# Shaping a nanobody's interface with an antitoxin

The target was an antitoxin Xre/MbcA/ParS-like toxin-binding domain-containing protein from Alcaligenaceae.

Target sequence: MSTTALLEEQRRVKEIARQIFGNEQKTTRWFTTPKERFGGRSPQQMSETTEGLQQVEQLLIALQEGYF

Starting nanobody, numbered sequentially along the chain: QVQLQESGGGLVQAGGSLRLSCAASGSIISRSVAGWYRQAPGKEREFVAGIARSGRTNYADSVKGRFTISRDNAKNTVYLQMNSLKPEDTAVYYCAVFETGVKLIVYLDESDYDYWGQGTQVTVSS

Predicted complex (target, then binder):
């Protein structure tokens, strides 16, 4: 995946998060907060690779759909 | 700024019941996911129950069939009815709230909630 394609996917995934968290401040807080499920990395840090971004997206989709 | 206050904790014999309340200082419960968590001495805080904006509920396996989460939007309050209590249920119980437009969310990582209560102690004696 090219750098331009990764940036576009990052924007798409951030919009999913914006729908969940409701505003830019809460969305940014979520992306910058380290998570144990990511080995102490934040969702923003995970998003720096294609594979990590897919894991972030999967988490956001699970939240939207109410998976526990 | 919203504050959450738990109440209804106390000492109860095994097999007994308690009802916890979580009152919010602002009119937010109808727009929120709400949850109950508990922390026993020396243990990590754990999920107990959650209720989505849609009314869908989810429970930790250890409390299914014994505990019921509910809310009253007019009173801006979330409840946890706890039946058939066991000594293993002894803990400080916390409520947590997350305001969202998404109706199906029922559970979040602890760092994702907007507001936490200060906790109420539940002690179940054998």
């Amino acid at each position: 995946m090219s750098t331009t394609a990764l940036l576009e996917e990052q924007r798409r995934v951030k919009e999913i998060a914006r729908q969940i968290f409701g505003n830019e401040q809460k969305t940014t807080r979520w992306f910058t907060t380290p998570k144990e499920r990511f080995g102490g990395r934040s969702p923003q840090q995970m998003s720096e690779t294609t594979e990590g971004l897919q894991q972030v997206e999967q988490l956001l989709i699970a939240l939207q759909e109410g998976y526990f | 700024q919203v504050q959450l206050q738990e109440s209804g904790g106390g000492l109860v014999q095994a097999g007994g019941s308690l009802r916890l309340s979580c009152a919010a200082s602002g009119s937010i419960i109808s727009r929120s996911v709400a949850g109950w968590y508990r922390q026993a001495p020396g243990k990590e805080r754990e999920f107990v129950a959650g209720i989505a904006r849609s009314g869908r509920t989810n429970y930790a396996d250890s409390v299914k069939g014994r505990f019921t989460i509910s809310r009253d939007n007019a009173k801006n309050t979330v409840y946890l009815q706890m039946n058939s209590l066991k000594p293993e249920d002894t803990a400080v119980y916390y409520c947590a709230v997350f305001e969202t437009g998404v109706k199906l969310i029922v559970y979040l990582d602890e760092s994702d909630y907007d507001y936490w209560g200060q906790g109420t102690q539940v002690t179940v004696s054998s």

Every structure and effect on binding here came from a computer model's assessment of the interface, and none was measured.

## CDR3 and the surface around target I20 and K26

The first variant combined F98Q and S111D in the nanobody's CDR3 loop. F98 had rested against the target's I20, F21 and K26, while the backbone of S111 hydrogen-bonded to target R29. The result was a large predicted loss, with no reliable binding pose. Putting a polar amide against a greasy patch may have been costly, although either replacement could have been responsible.

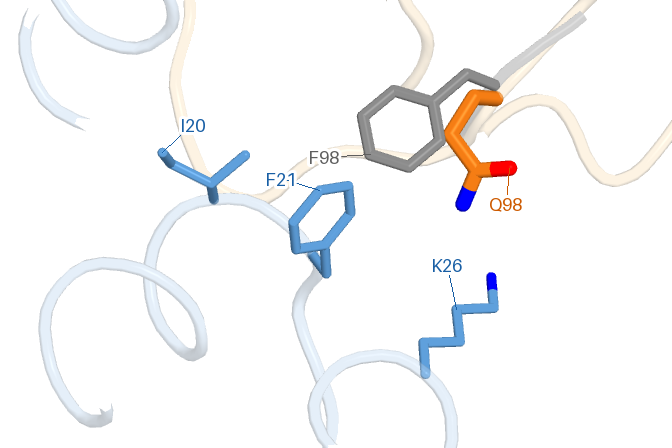
F98Q beside target I20, F21 and K26, with the old side chain gray, the new one orange and target residues blue. Throughout, dashed lines are the polar contacts of just the one model drawn; only those that persist from model to model count as bonds in the text.

T100I and I105L came next. T100 had hydrogen-bonded to the backbone of target I20, and I105 had touched target L63. This variant was a far poorer predicted binder and could not be placed with confidence. Isoleucine lacks threonine's hydroxyl, and leucine branches differently from isoleucine, so both hydrogen bonding and fit may have suffered.

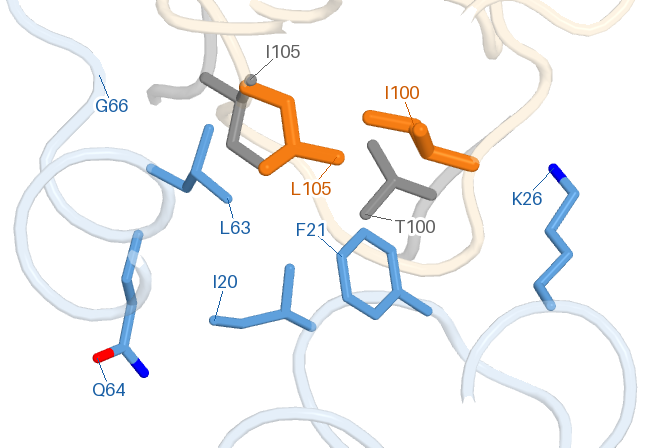
T100I and I105L with target I20, F21, K26, L63, Q64 and G66.

D114Q altered an aspartate that formed salt bridges with the target's K26 and R29. On its own, it was predicted to destabilize the complex severely. No trustworthy pose emerged, but the chemistry suggested a reason: glutamine can hydrogen-bond, yet offers no negative charge to those basic side chains.

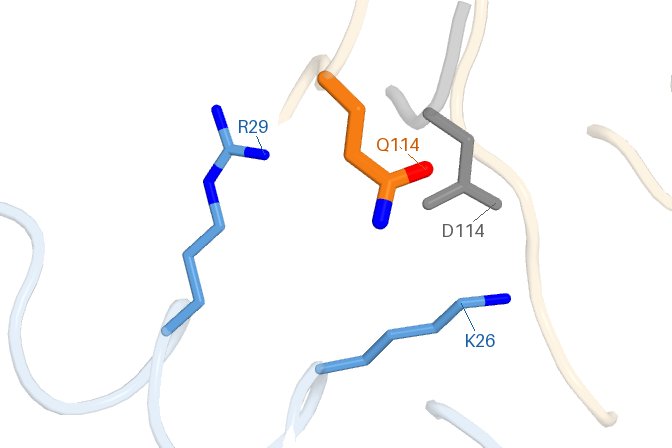
D114Q next to target K26 and R29.

Another variant paired D114W, at the same salt-bridging position, with N58M in CDR2, where the asparagine lay against target F68. It brought a predicted loss, and its binding geometry was uncertain. Removing the charge at 114 was again a plausible cause, though N58M may have contributed.

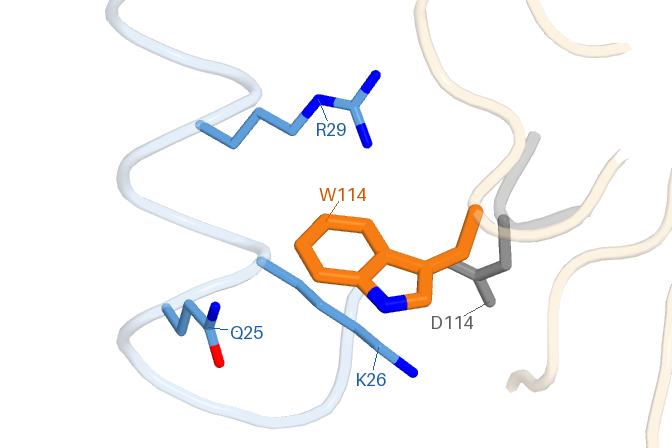
D114W with target Q25, K26 and R29.

F98L and E99D shortened neighboring side chains. F98 had covered target I20, F21 and K26, and E99 had hydrogen-bonded to K26 through its backbone. The pair gave a predicted gain and became the parent sequence. L98 touched only F21, while D99 kept the backbone bond. A smaller hydrophobic residue may have let the loop settle more comfortably, but neither replacement was tested alone.

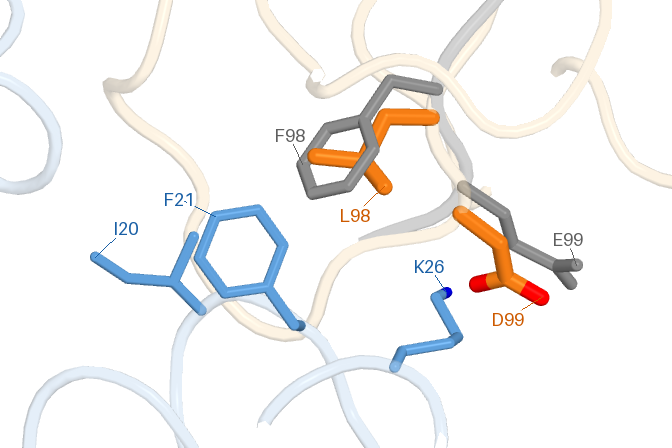
F98L and E99D near target I20, F21 and K26.

## The CDR3 tip and target L63 to G66

L104N replaced a leucine that leaned on the target's E65. The variant was a better predicted binder and was carried forward. N104 only grazed the target from L63 to G66, and the binder's I105 lost contact with L63. A small polar side chain probably suited this spot, beside a charged glutamate, better than a hydrophobic one did.

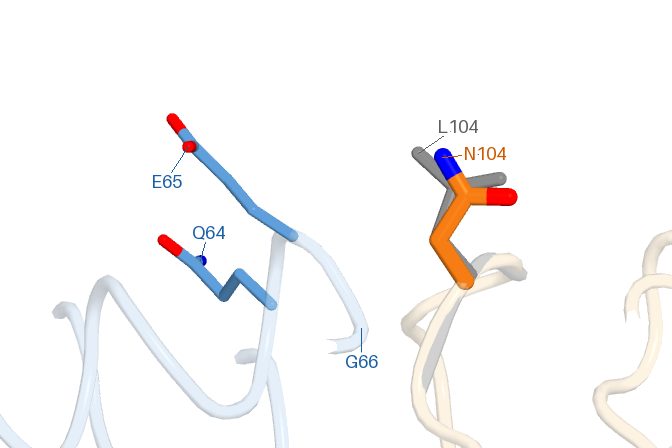
L104N alongside target Q64, E65 and G66.

N104Y then put an aromatic ring in place of that lightly touching asparagine. A large predicted loss followed. The tyrosine merely brushed target Q64, E65 and G66, but its neighbors changed partners: I105 traded target I20 for L63, and V106 left target G66. The extra bulk seemed to disturb the loop while gaining little contact of its own.

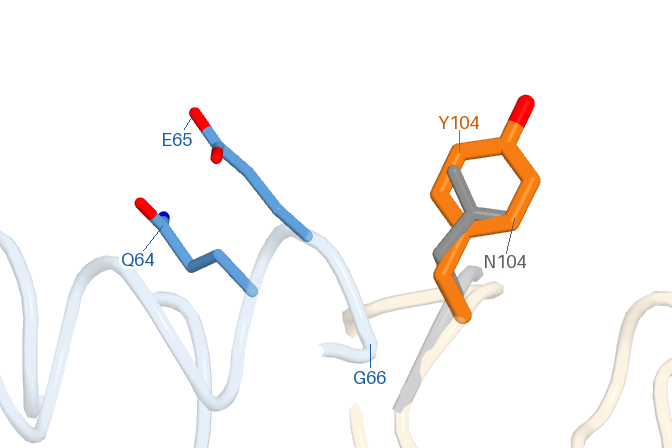
N104Y alongside target Q64, E65 and G66.

## CDR2 and the middle of CDR3

Y59E changed a CDR2 residue with no lasting target contact. Predicted binding was essentially unchanged, and the parent sequence was retained. E59 also stayed clear of the target, which probably explained the tolerance. Elsewhere, the binder's E44 came near the like-charged target E36 without an evident net penalty.

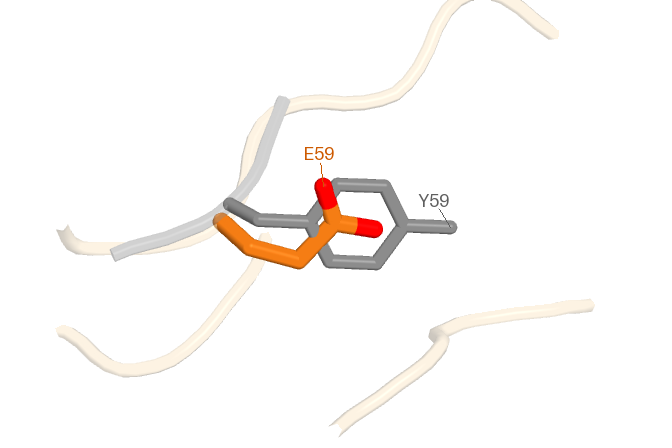
Y59E, with no target residue near enough to be drawn.

I105Y was tried together with Y113L. In the parent sequence, I105 sat against target I20, whereas Y113 had no consistent partner on the target. The combination was predicted to destabilize the complex greatly, and the model found no convincing arrangement. Tyrosine may have been too large for position 105, or Y113 may have been supporting the loop's own shape.

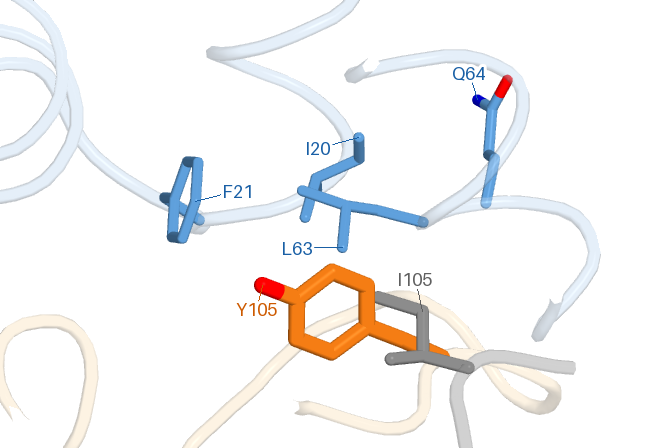
I105Y among target I20, F21, L63 and Q64.

The next variant carried R56Y and D99G. R56 had lain against target G66 and hydrogen-bonded to the backbones of E65 and G66, while D99 made the backbone bond to target K26. It was a much poorer predicted binder, with an unresolved pose. Tyrosine could hardly reproduce arginine's array of hydrogen-bond donors, and glycine may have loosened CDR3. Their separate effects remained unknown.

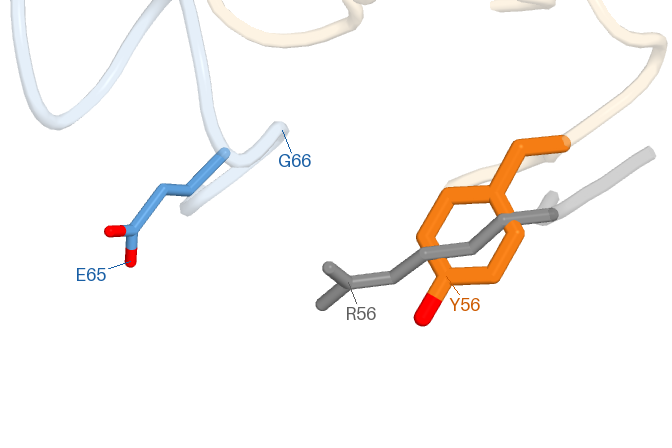
R56Y beside target E65 and G66.

D99V and V106L changed the residue whose backbone held target K26 and a valine resting on target G66. Together they were predicted to stabilize the complex, and this variant became the parent sequence. V99 preserved the backbone bond, showing that it did not require an acidic side chain. L106 scarcely reached G66, but the binder's Y107 now lay against both G66 and Y67. Meanwhile, R56 lost its bond to target E65, and L108 left target L63. The wider seating of Y107 may have outweighed those losses, though the credit belonged to the pair.

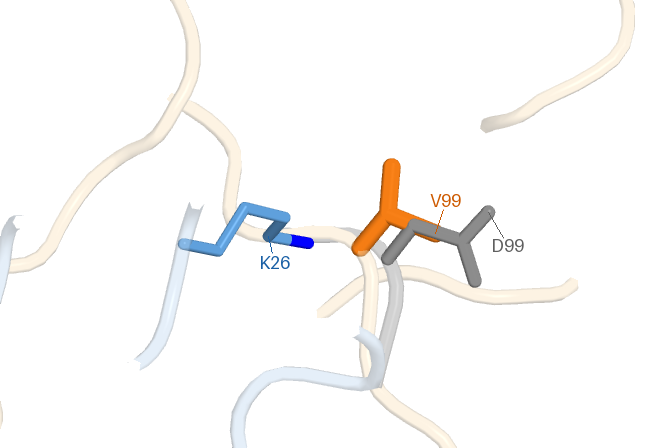
D99V next to target K26.

## Target K35 and R37, and the patch around I20 and F21

K103E and D109E were introduced together. K103 had no regular target contact, while D109 formed salt bridges with the target's K35 and R37. The outcome was a predicted loss. E103 remained unengaged, and E109 touched K35 but made neither salt bridge. The binder's I105 shifted from target I20 to L63, R56 regained its bond to target E65, and S111 bonded to K35. Those new bonds apparently did not make up for the lost charge pairing.

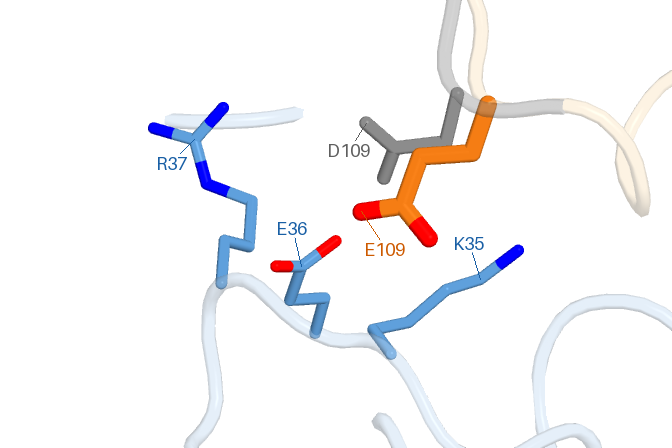
D109E with target K35, E36 and R37.

G101S was combined with I105L. The glycine had skimmed target Q19 and I20, and the isoleucine had rested on I20. This variant showed a large predicted loss. Yet S101 gained a hydrogen bond to the Q19 backbone, and L105 reached both I20 and L63. Farther along the loop, D112 touched target F21 and lost its hydrogen bond to target W30. That broken bond, or strain from replacing a flexible glycine, may have cost more than the new contacts returned.

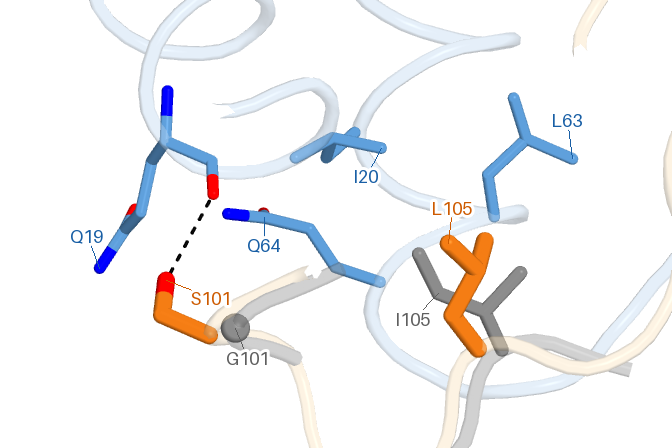
G101S and I105L near target Q19, I20, L63 and Q64.

R31S changed a CDR1 residue with no stable target contact, and V99D accompanied it, restoring aspartate where the backbone bonded to target K26. The variant was a poorer predicted binder. S31 stayed out of the interface and the backbone bond survived, so the contacts did not explain the result. It was consistent with a preference for valine at 99, but R31S could also have mattered.

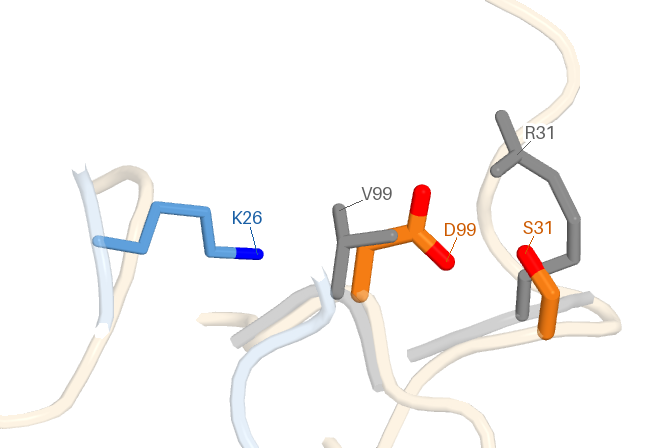
R31S and V99D, with target K26.

I105V shortened the side chain on target I20, while D112E lengthened one that hydrogen-bonded to target W30 and formed a salt bridge with K35. The pair was predicted to destabilize the complex. Both residues kept those interactions, and E112 also pressed against F21 and W30. The binder's R56, V102 and N104 gained contacts with target E65, Q19 and G66, respectively, but D114 lost its salt bridge to target R29. The longer acid may have nudged the loop out of register, or valine may have filled its site less well.

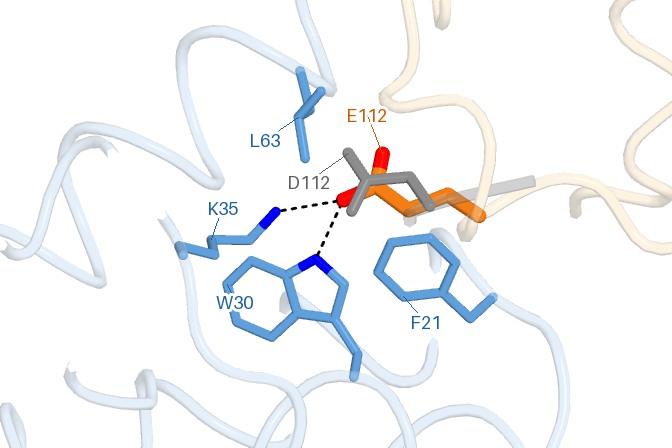
D112E among target F21, W30, K35 and L63.

D109E was also tested alone, replacing the aspartate that bridged target K35 and R37. It produced a predicted loss. Glutamate kept the salt bridge to K35 but missed R37. Because the charge was unchanged, the extra methylene probably left the carboxylate poorly placed to serve both partners.

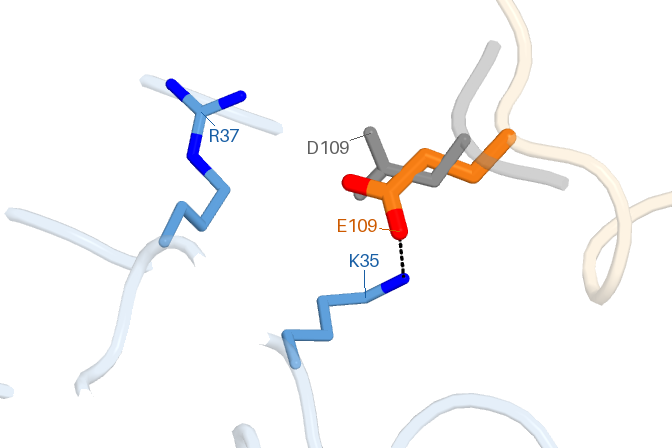
D109E with target K35 and R37.

L98R put a charged side chain where leucine lay against target F21. The variant was a far poorer predicted binder and had no dependable pose. Arginine probably suited neither the hydrophobic patch nor the nearby positive charges of target K26 and R29.

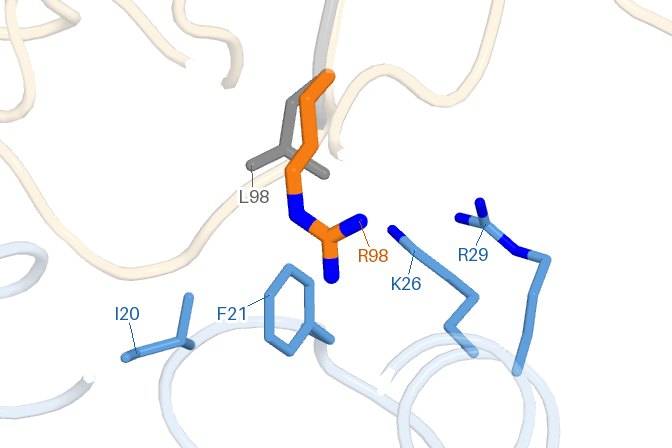
L98R, overlaid on the parent sequence's pose, with target I20, F21, K26 and R29.

## What this target wants from a binder

The best design carried F98L, E99V, L104N and V106L. It was a far better predicted binder than the starting nanobody, and its interface was modelled with confidence.

Final sequence: QVQLQESGGGLVQAGGSLRLSCAASGSIISRSVAGWYRQAPGKEREFVAGIARSGRTNYADSVKGRFTISRDNAKNTVYLQMNSLKPEDTAVYYCAVLVTGVKNILYLDESDYDYWGQGTQVTVSS

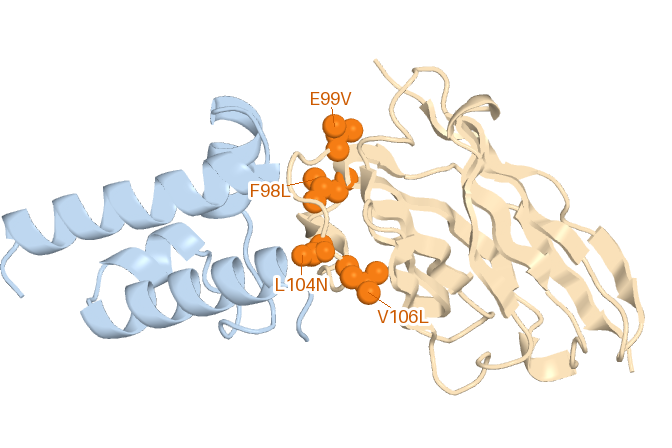
The whole final complex, with the target pale blue, the binder pale orange and side chains that differ from the start shown as orange spheres.

The predictions favored a CDR3 that met the target's basic residues with short acids: D109 for K35 and R37, D112 for K35 and the W30 hydrogen bond, and D114 for K26 and R29. Single replacements supported keeping the length at 109 and the charge at 114. The evidence at 112 came only from paired replacements.

On the hydrophobic patch, they favored medium-sized nonpolar side chains, with L98 on target F21 and V102 and I105 on target I20. T100 added a hydrogen bond to the I20 backbone. Positions 99 and 111 held target K26 and R29 through their own backbones, and valine served well at 99. Along target E65 to F68, the preferred design used a small polar N104, an aromatic Y107 and R56 as a hydrogen-bond donor to the G66 backbone.

The predictions argued against polar or positive side chains at 98, an aromatic ring at 104, a longer acid at 109 and a neutral residue at 114. Every variant that replaced I105 also fared worse, though always alongside another replacement. Extra contacts were a poor guide to predicted binding when they came at the expense of the aspartates' salt bridges and hydrogen bonding.